A minibinder against cyanobacterial TsaE

The starting design is an 88-residue minibinder that lays its first strand alongside an N-terminal strand of the target, the tRNA threonylcarbamoyladenosine biosynthesis protein TsaE from Cyanobacteriota. Nothing here has been assayed: the structures and all effects on binding are model predictions.

Target sequence: MAATVCLSLGSAPALQKVAERLAVALFPGSVLCLSGDLGVGKTTFVQGLGRGLGCPTAPTSPTFSLIDEHLGGRLPLYHVDLYRLTPEQVPALHLEAYLSAQEFPPGVLAVEWPERLPRPFAECLYLRLALDETDRDGRSLTVESWGDRHGALLLDWLSP

Starting binder sequence: GLEVILDVELNGNTLEVEMELKDGVWDVTVEPIDDPDADFEWEILSESPEGITVRLTSYGPDGTTKTKEIPVGGEIFDVPNASSLTIN

Computed backbone of the complex, before any changes:
């Protein structure tokens, strides 16, 4: 099952509310790829995810640390920022280890700047944030699901 | 506004369901993807600016009937530029 959702959002608080709601539906092994230009709200969205998971600390962009772990909520939140890396450098992070049950507790992988991945994740939600051309405060959010489990996640998010 | 596009597999048919909310009004289309002669029906069970539920019914070649209900709404419409917030 494949799903695509497009939303028009008027503010950063609206973006956080949408992310907070999505966090309710997340499962261990969820992957969220967050695409968009600097300042569009990718880290703001991740803050909403952390809030919805009940994480005690607010995420800040891990541009220099590359990966931050946010524990203490319903699921671990692994926040990744690939801005500073080339695709050839990304394998050294071993992101797949955060998806297996062997080395890390299973949780949510949130990846900023997924364009830097040498290969896209086969199973994920791919989110694109863009500024609204006609409204400086407005943003569009497009979410595409890849893989059946993430498709079901998207439907659950849409349900009342 | 909100636009949702789903590819729903039901009883051997894949149906594309498009639901768009614009200015407090829903626009729904349902079309088969793979088989233009697919045997199916659809209907809106409930509709308001706050949400919509669409039912799909697919008829199999073996005489089976399967249904799926797709609710969309609730908190996802709680954004500042939702049409229900600007209706006079």

Binder Gly1, Glu3, Ile5 and Asp7 make backbone hydrogen bonds with target Ser8, Cys6, Thr4 and Ala2, respectively. Between them, binder Leu2 rests on target Leu7, Val4 on target Val5 and Leu158, and Leu6 on target Ala3 and Leu155. The binder's sixth strand meets the target's C-terminus, with Pro71 against target Pro160 and Gly73 backbone-bonded to target Leu158, while binder Val79 touches target Ala14. Each candidate is a set of binder substitutions made on the reference, the best design so far, and is compared with it.

With p.Glu3Pro + p.Gly73Asp, engagement with the target likely fades sharply, and the starting design remains the reference. No reliable pose emerges. Both original residues make backbone hydrogen bonds, to target Cys6 and Leu158 respectively. Proline has no amide hydrogen and fits strands poorly, so it is the natural suspect, though the aspartate may contribute.

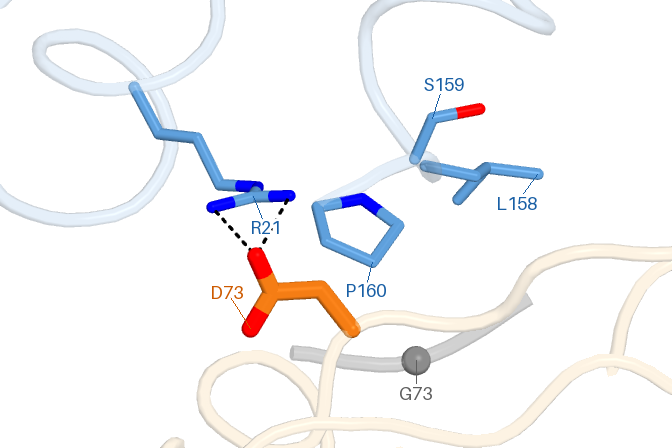
The p.Gly73Asp site near target Arg21, Leu158 and Pro160, with the old side chain gray, the new one orange and target residues blue. Each close-up shows one of several predicted models, with close polar atoms joined by dashes; a bond that most other predictions lack is treated as absent in the text.

The predicted effect of p.Val8Phe + p.Phe77Ala is to strengthen binding, and this becomes the reference. On the first strand, Val8 has no lasting contact, whereas the larger Phe8 reaches target Met1 and Leu155, both good hydrophobic partners. Helical position 77 makes no steady contact either way, but nearby Glu75 gains a hydrogen bond to target Arg21, Ile76 meets target Leu158, and Val79 meets target Val18. The ring may extend the interface while the alanine lets the helix settle.

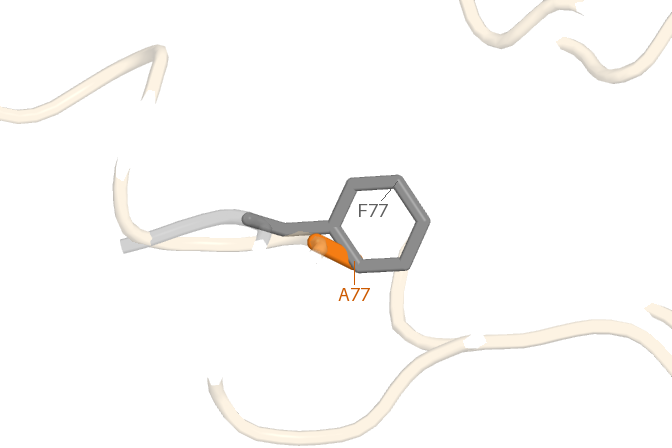
The p.Phe77Ala site, with no target residue close enough to draw.

The p.Gly1Phe + p.Pro80His candidate is predicted to bind about as strongly as the reference and is set aside. Phe1 keeps the backbone bond to target Ser8 and adds nothing through its ring. Loop residue 80 trades packing on target Leu7 for a glancing touch on target Ser8, apparently at little cost.

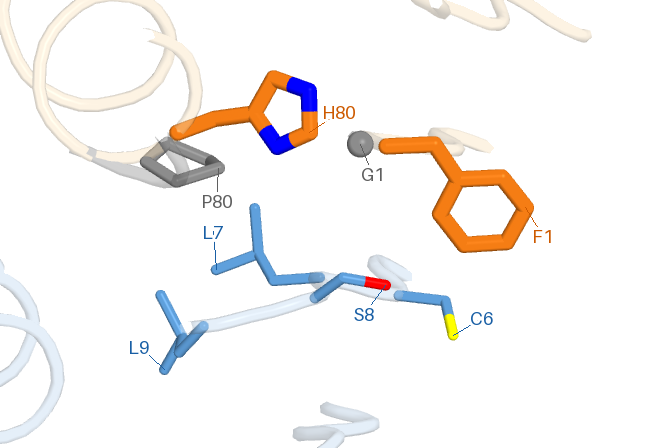
The p.Gly1Phe and p.Pro80His sites beside target Cys6, Leu7, Ser8 and Leu9.

For p.Glu3Asn + p.Ser83Asn, engagement likely remains steady, and the reference stays. Asn3 preserves the backbone bond to target Cys6, so the charge seems dispensable. Loop residue 83 loses touch with target Gly10. Binder Val4 picks up target Val5, while the Glu75 hydrogen bond to target Arg21 and the Ile76 contact with target Leu158 lapse.

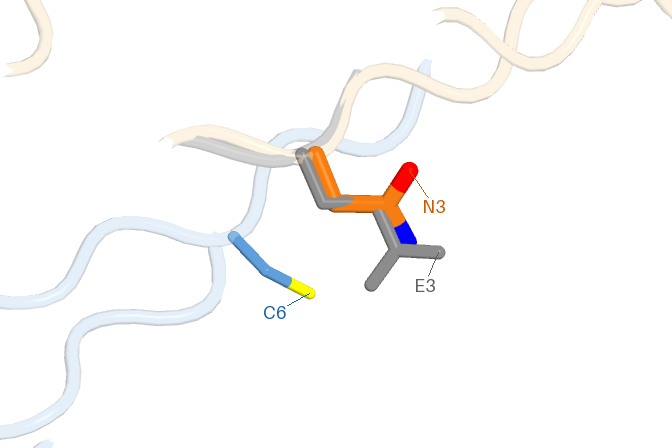
The p.Glu3Asn site beside target Cys6.

What p.Val72Ala + p.Glu75Leu is expected to do is weaken binding, so it is dropped. Ala72 only grazes target Leu158, which valine covers. Leu75 gives up the salt bridge and hydrogen bond to target Arg21 and lies against target Leu7, Arg21, Trp157 and Leu158. The pose shifts, bringing new contacts from binder Pro71, Gly74 and Asp78 but pulling Ile76 off target Trp157 and Leu158. The added hydrophobic surface seems not to repay the disturbed packing.

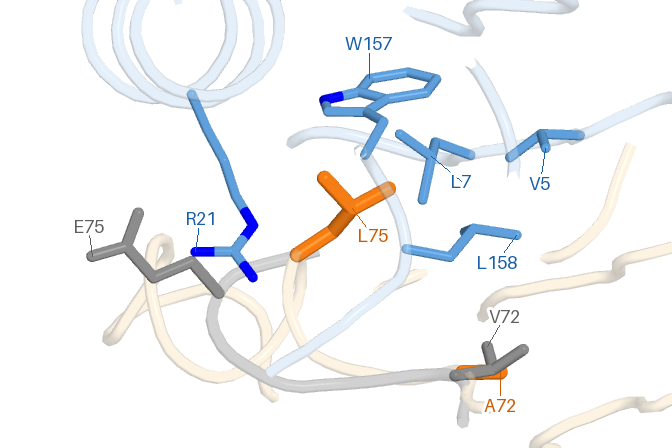
The p.Glu75Leu and p.Val72Ala sites near target Arg21, Trp157 and Leu158, with the old binder laid onto the new pose.

The p.Gly73Ser + p.Thr86Leu candidate is modelled to bind more strongly than the reference and replaces it. Ser73 keeps the backbone bond to target Leu158 and adds packing on target Pro160, plausibly because it now has a side chain to offer. Loop position 86 has no steady contact before or after. Binder Ile76 moves against target Arg21 as Glu75 lets go of it, which suggests that salt bridge is not essential.

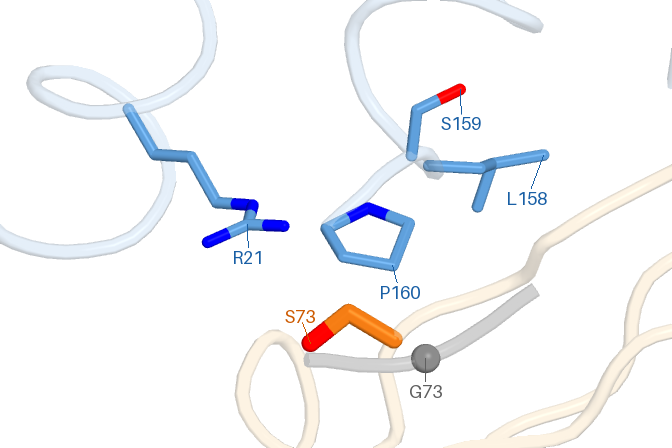
The p.Gly73Ser site near target Arg21, Leu158, Ser159 and Pro160.

With p.Ile76Arg + p.Ala77Arg, engagement likely fades, and the pair is discarded. Ile76 sits on target Leu7, Arg21 and Trp157; Arg76 holds none of them, and the pose moves. Where Ala77 brushes target Leu7, Arg77 reaches target Trp157 and the backbone of target Asp156, but brings its positive charge close to target Arg21. Lost hydrophobic packing and charge repulsion are both plausible causes.

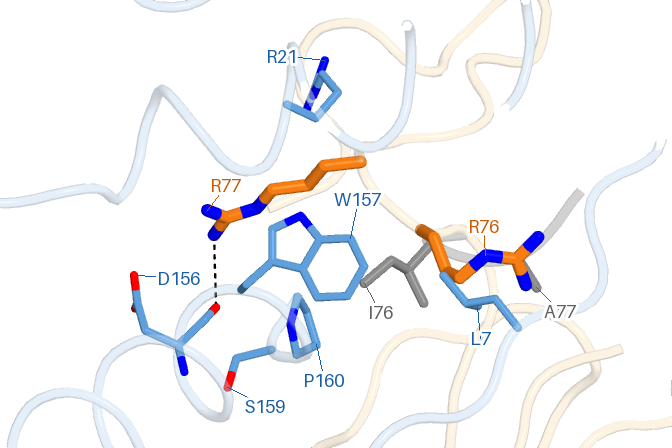
The p.Ala77Arg and p.Ile76Arg sites near target Leu7, Arg21, Asp156 and Trp157, with the old binder laid onto the new pose.

The computed effect of p.Gly1Leu + p.Val4Tyr + p.Asp7Phe + p.Phe8Ile is to weaken binding greatly, and none is kept. The complex can no longer be placed with confidence. In the reference, positions 1 and 7 bond to the target strand, Val4 contacts target Leu158, and Phe8 covers target Met1 and Leu155. Tyrosine may be too bulky at position 4, but these substitutions cannot be separated.

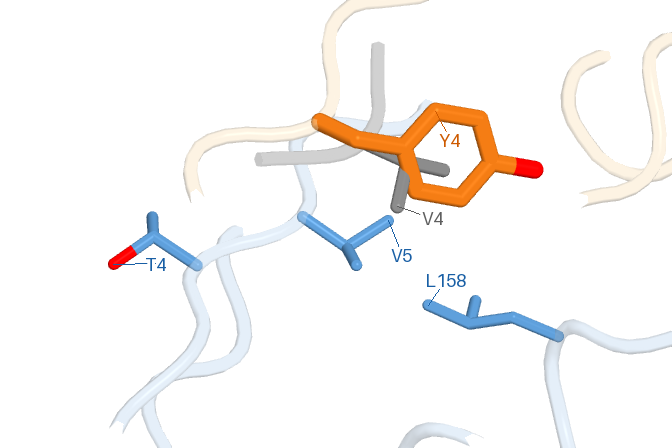
The p.Val4Tyr site near target Thr4, Val5 and Leu158.

The p.Leu2Met + p.Glu3Met candidate is expected to bind about as well as the reference, which stands. Met2 packs on target Leu7 as leucine does, a like-for-like hydrophobic exchange, and Met3 retains the backbone bond to target Cys6.

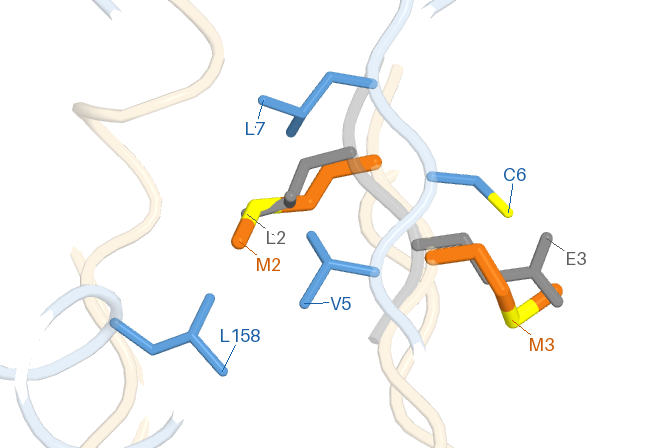
The p.Leu2Met and p.Glu3Met sites near target Val5, Cys6, Leu7 and Leu158.

For p.Glu3Leu + p.Pro61Lys + p.Val72Ile + p.Ala82Ser, engagement likely intensifies, and all four enter the reference. Leu3 adds side-chain packing on the fairly nonpolar target Cys6 to its backbone bond. Ile72 stays on target Leu158 with an extra carbon, and loop residue Ser82 finds target Pro13, which alanine does not. Position 61 remains out of contact. Several small improvements in fit may be adding up.

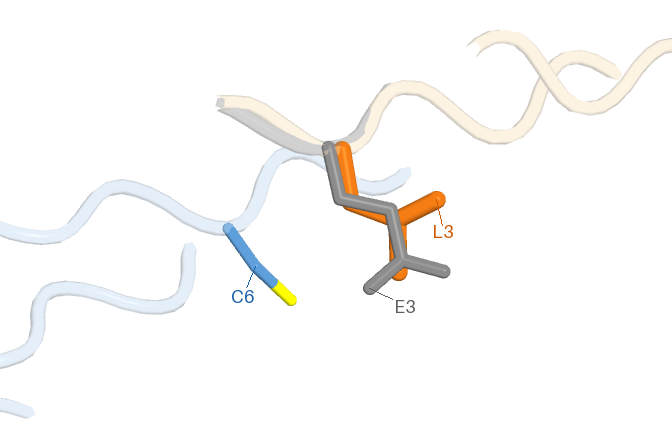
The p.Glu3Leu site beside target Cys6.

What p.Thr29Ser + p.Ser73Asn + p.Ala77Leu + p.Ile87Ser is predicted to do is leave binding as it is, so the reference is unchanged. Asn73 reproduces serine's contacts with target Leu158 and Pro160. Leu77 packs properly on target Leu7, but binder Ile76 loses that same partner, perhaps an even trade. Positions 29 and 87 make no steady contact.

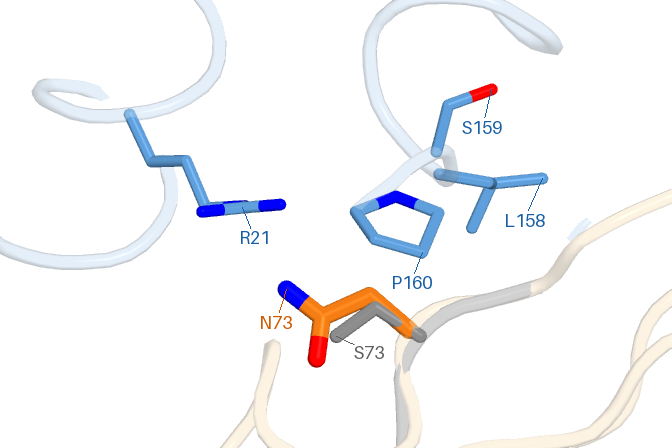
The p.Ser73Asn site near target Arg21, Leu158, Ser159 and Pro160.

The p.Gly1Asn + p.Pro71Glu + p.Ile76Thr + p.Ser82Ala candidate is modelled to bind less strongly than the reference and is not retained. Asn1 and Glu71 keep their contacts with target Ser8 and Pro160. Thr76 still touches target Leu7 and Trp157 and gains Leu158, but releases target Val18 and Arg21, while Ala82 loses target Pro13. A smaller, more polar residue at 76 probably fills that largely hydrophobic patch less well, though it may not be the only cause.

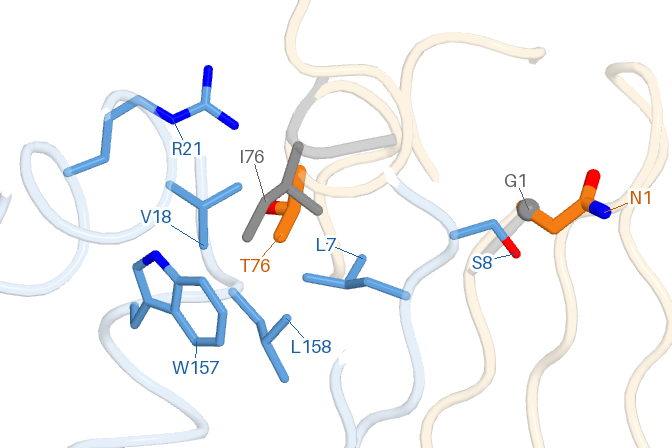
The p.Ile76Thr and p.Gly1Asn sites near target Leu7, Ser8, Val18, Arg21 and Trp157.

With p.Ile72Arg + p.Ser73Gly, engagement likely falls away steeply, and the reference stays. No trustworthy pose remains for the segment that holds target Leu158 and Pro160. Earlier designs dock with Gly73, so suspicion falls on the long, charged arginine replacing a hydrophobic partner of target Leu158.

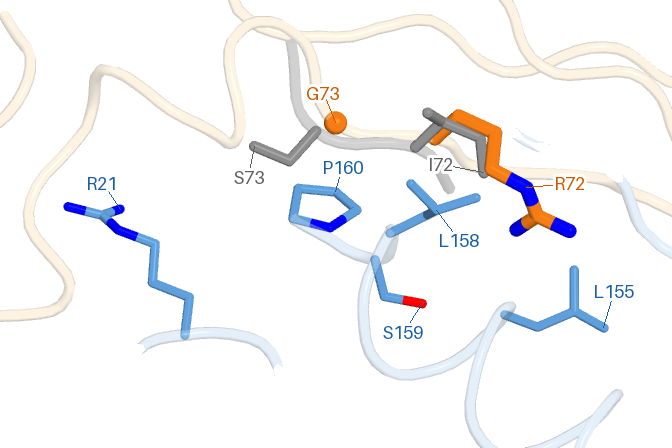
The p.Ser73Gly and p.Ile72Arg sites near target Leu155, Leu158 and Pro160.

The expected effect of p.Glu16Asn + p.Lys68Arg is to leave binding much the same, and neither is adopted. Position 16, on the second strand, stays clear of the target. Arg68 just reaches target Leu155, which lysine does not. Binder Leu6 and Ile76 gain packing on target Leu155 and Leu158, respectively, without evident benefit.

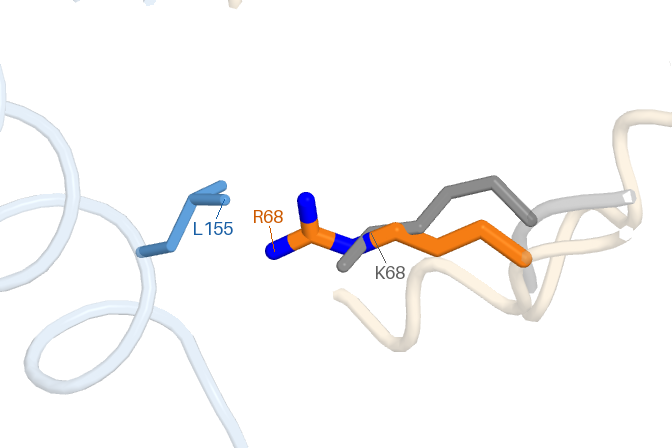
The p.Lys68Arg site near target Leu155.

The p.Asp7Glu + p.Leu85Ser candidate is predicted to bind more strongly than the reference and takes its place. Glu7 keeps the backbone bond to target Ala2, and loop position 85 has no steady contact either way. Binder Ile76 gains target Leu158, but it also does so in the preceding candidate, so the contacts do not explain the result. Glutamate's greater tolerance of strand geometry might help.

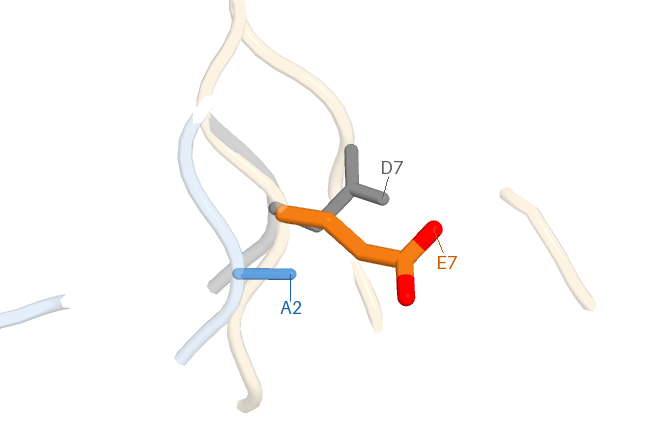
The p.Asp7Glu site beside target Ala2.

For p.Leu10His + p.Thr29Ser, engagement likely fades, and both are dropped. Neither position, on the first and third strands, contacts the target steadily before or after, so the interface offers no explanation. Ser29 has already appeared in a neutral candidate, hinting that His10 may unsettle the binder's own fold.

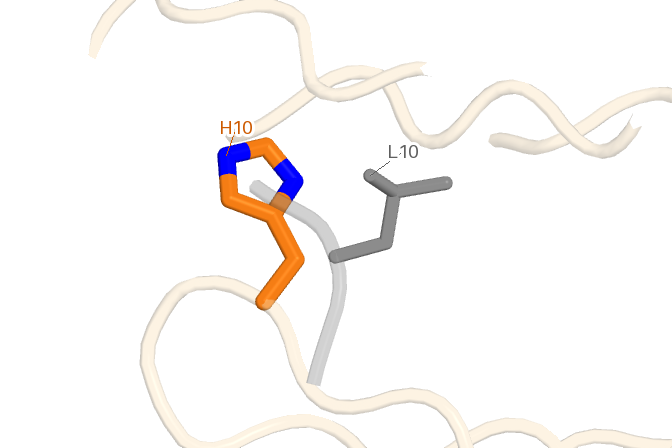
The p.Leu10His site, with no target residue close enough to draw.

What p.Glu50Asp + p.Ser83Pro is computed to do is leave binding essentially unchanged, and the reference holds. Both are loop positions without steady target contact in either design, which fits their indifference.

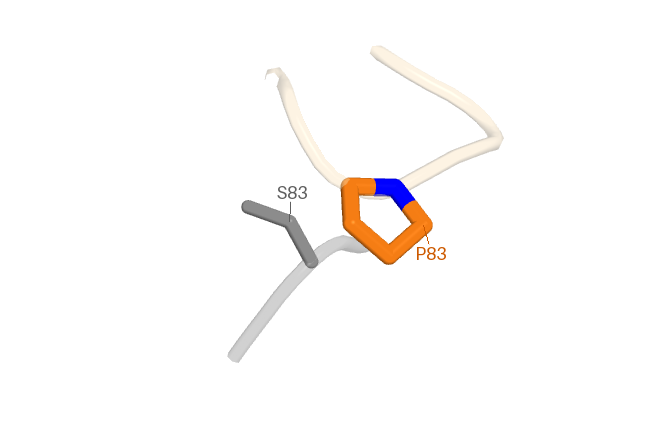
The p.Ser83Pro site, with no target residue close enough to draw.

The best design overall carries p.Glu3Leu + p.Asp7Glu + p.Val8Phe + p.Pro61Lys + p.Val72Ile + p.Gly73Ser + p.Phe77Ala + p.Ala82Ser + p.Leu85Ser + p.Thr86Leu. It is predicted to bind far better than the start, through a confidently modelled interface. In it, binder Glu75 again forms a salt bridge with target Arg21, and Ile87 rests on target Pro13.

Final binder sequence: GLLVILEFELNGNTLEVEMELKDGVWDVTVEPIDDPDADFEWEILSESPEGITVRLTSYGKDGTTKTKEIPISGEIADVPNSSSSLIN

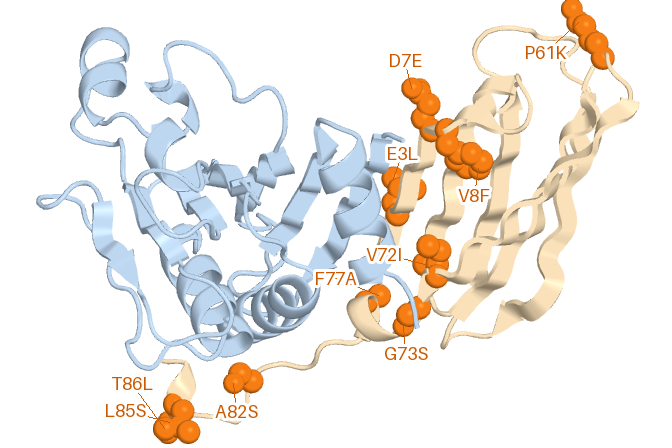
The whole final complex, with the target pale blue, the binder pale orange and side chains that differ from the start as orange spheres.

Against this target, the predictions favor an unbroken edge strand, with binder positions 1, 3, 5 and 7 backbone-bonded to target Ser8, Cys6, Thr4 and Ala2. Positions 1 and 3 accept varied side chains, with leucine at 3 adding packing. Medium hydrophobic residues suit positions 2, 4 and 6, and phenylalanine at 8 covers target Met1.

At the target's C-terminus, they favor valine or isoleucine at binder 72 against target Leu158, and serine or asparagine at 73 to keep the backbone bond and touch target Pro160. Isoleucine at binder 76 suits the patch of target Leu7, Val18, Trp157 and Leu158, with Glu75 beside target Arg21. Although none is tested alone, the features to avoid are proline in the pairing strand, a bulky ring at 4, a tiny or charged residue at 72, a polar one at 76, and positive charge near target Arg21.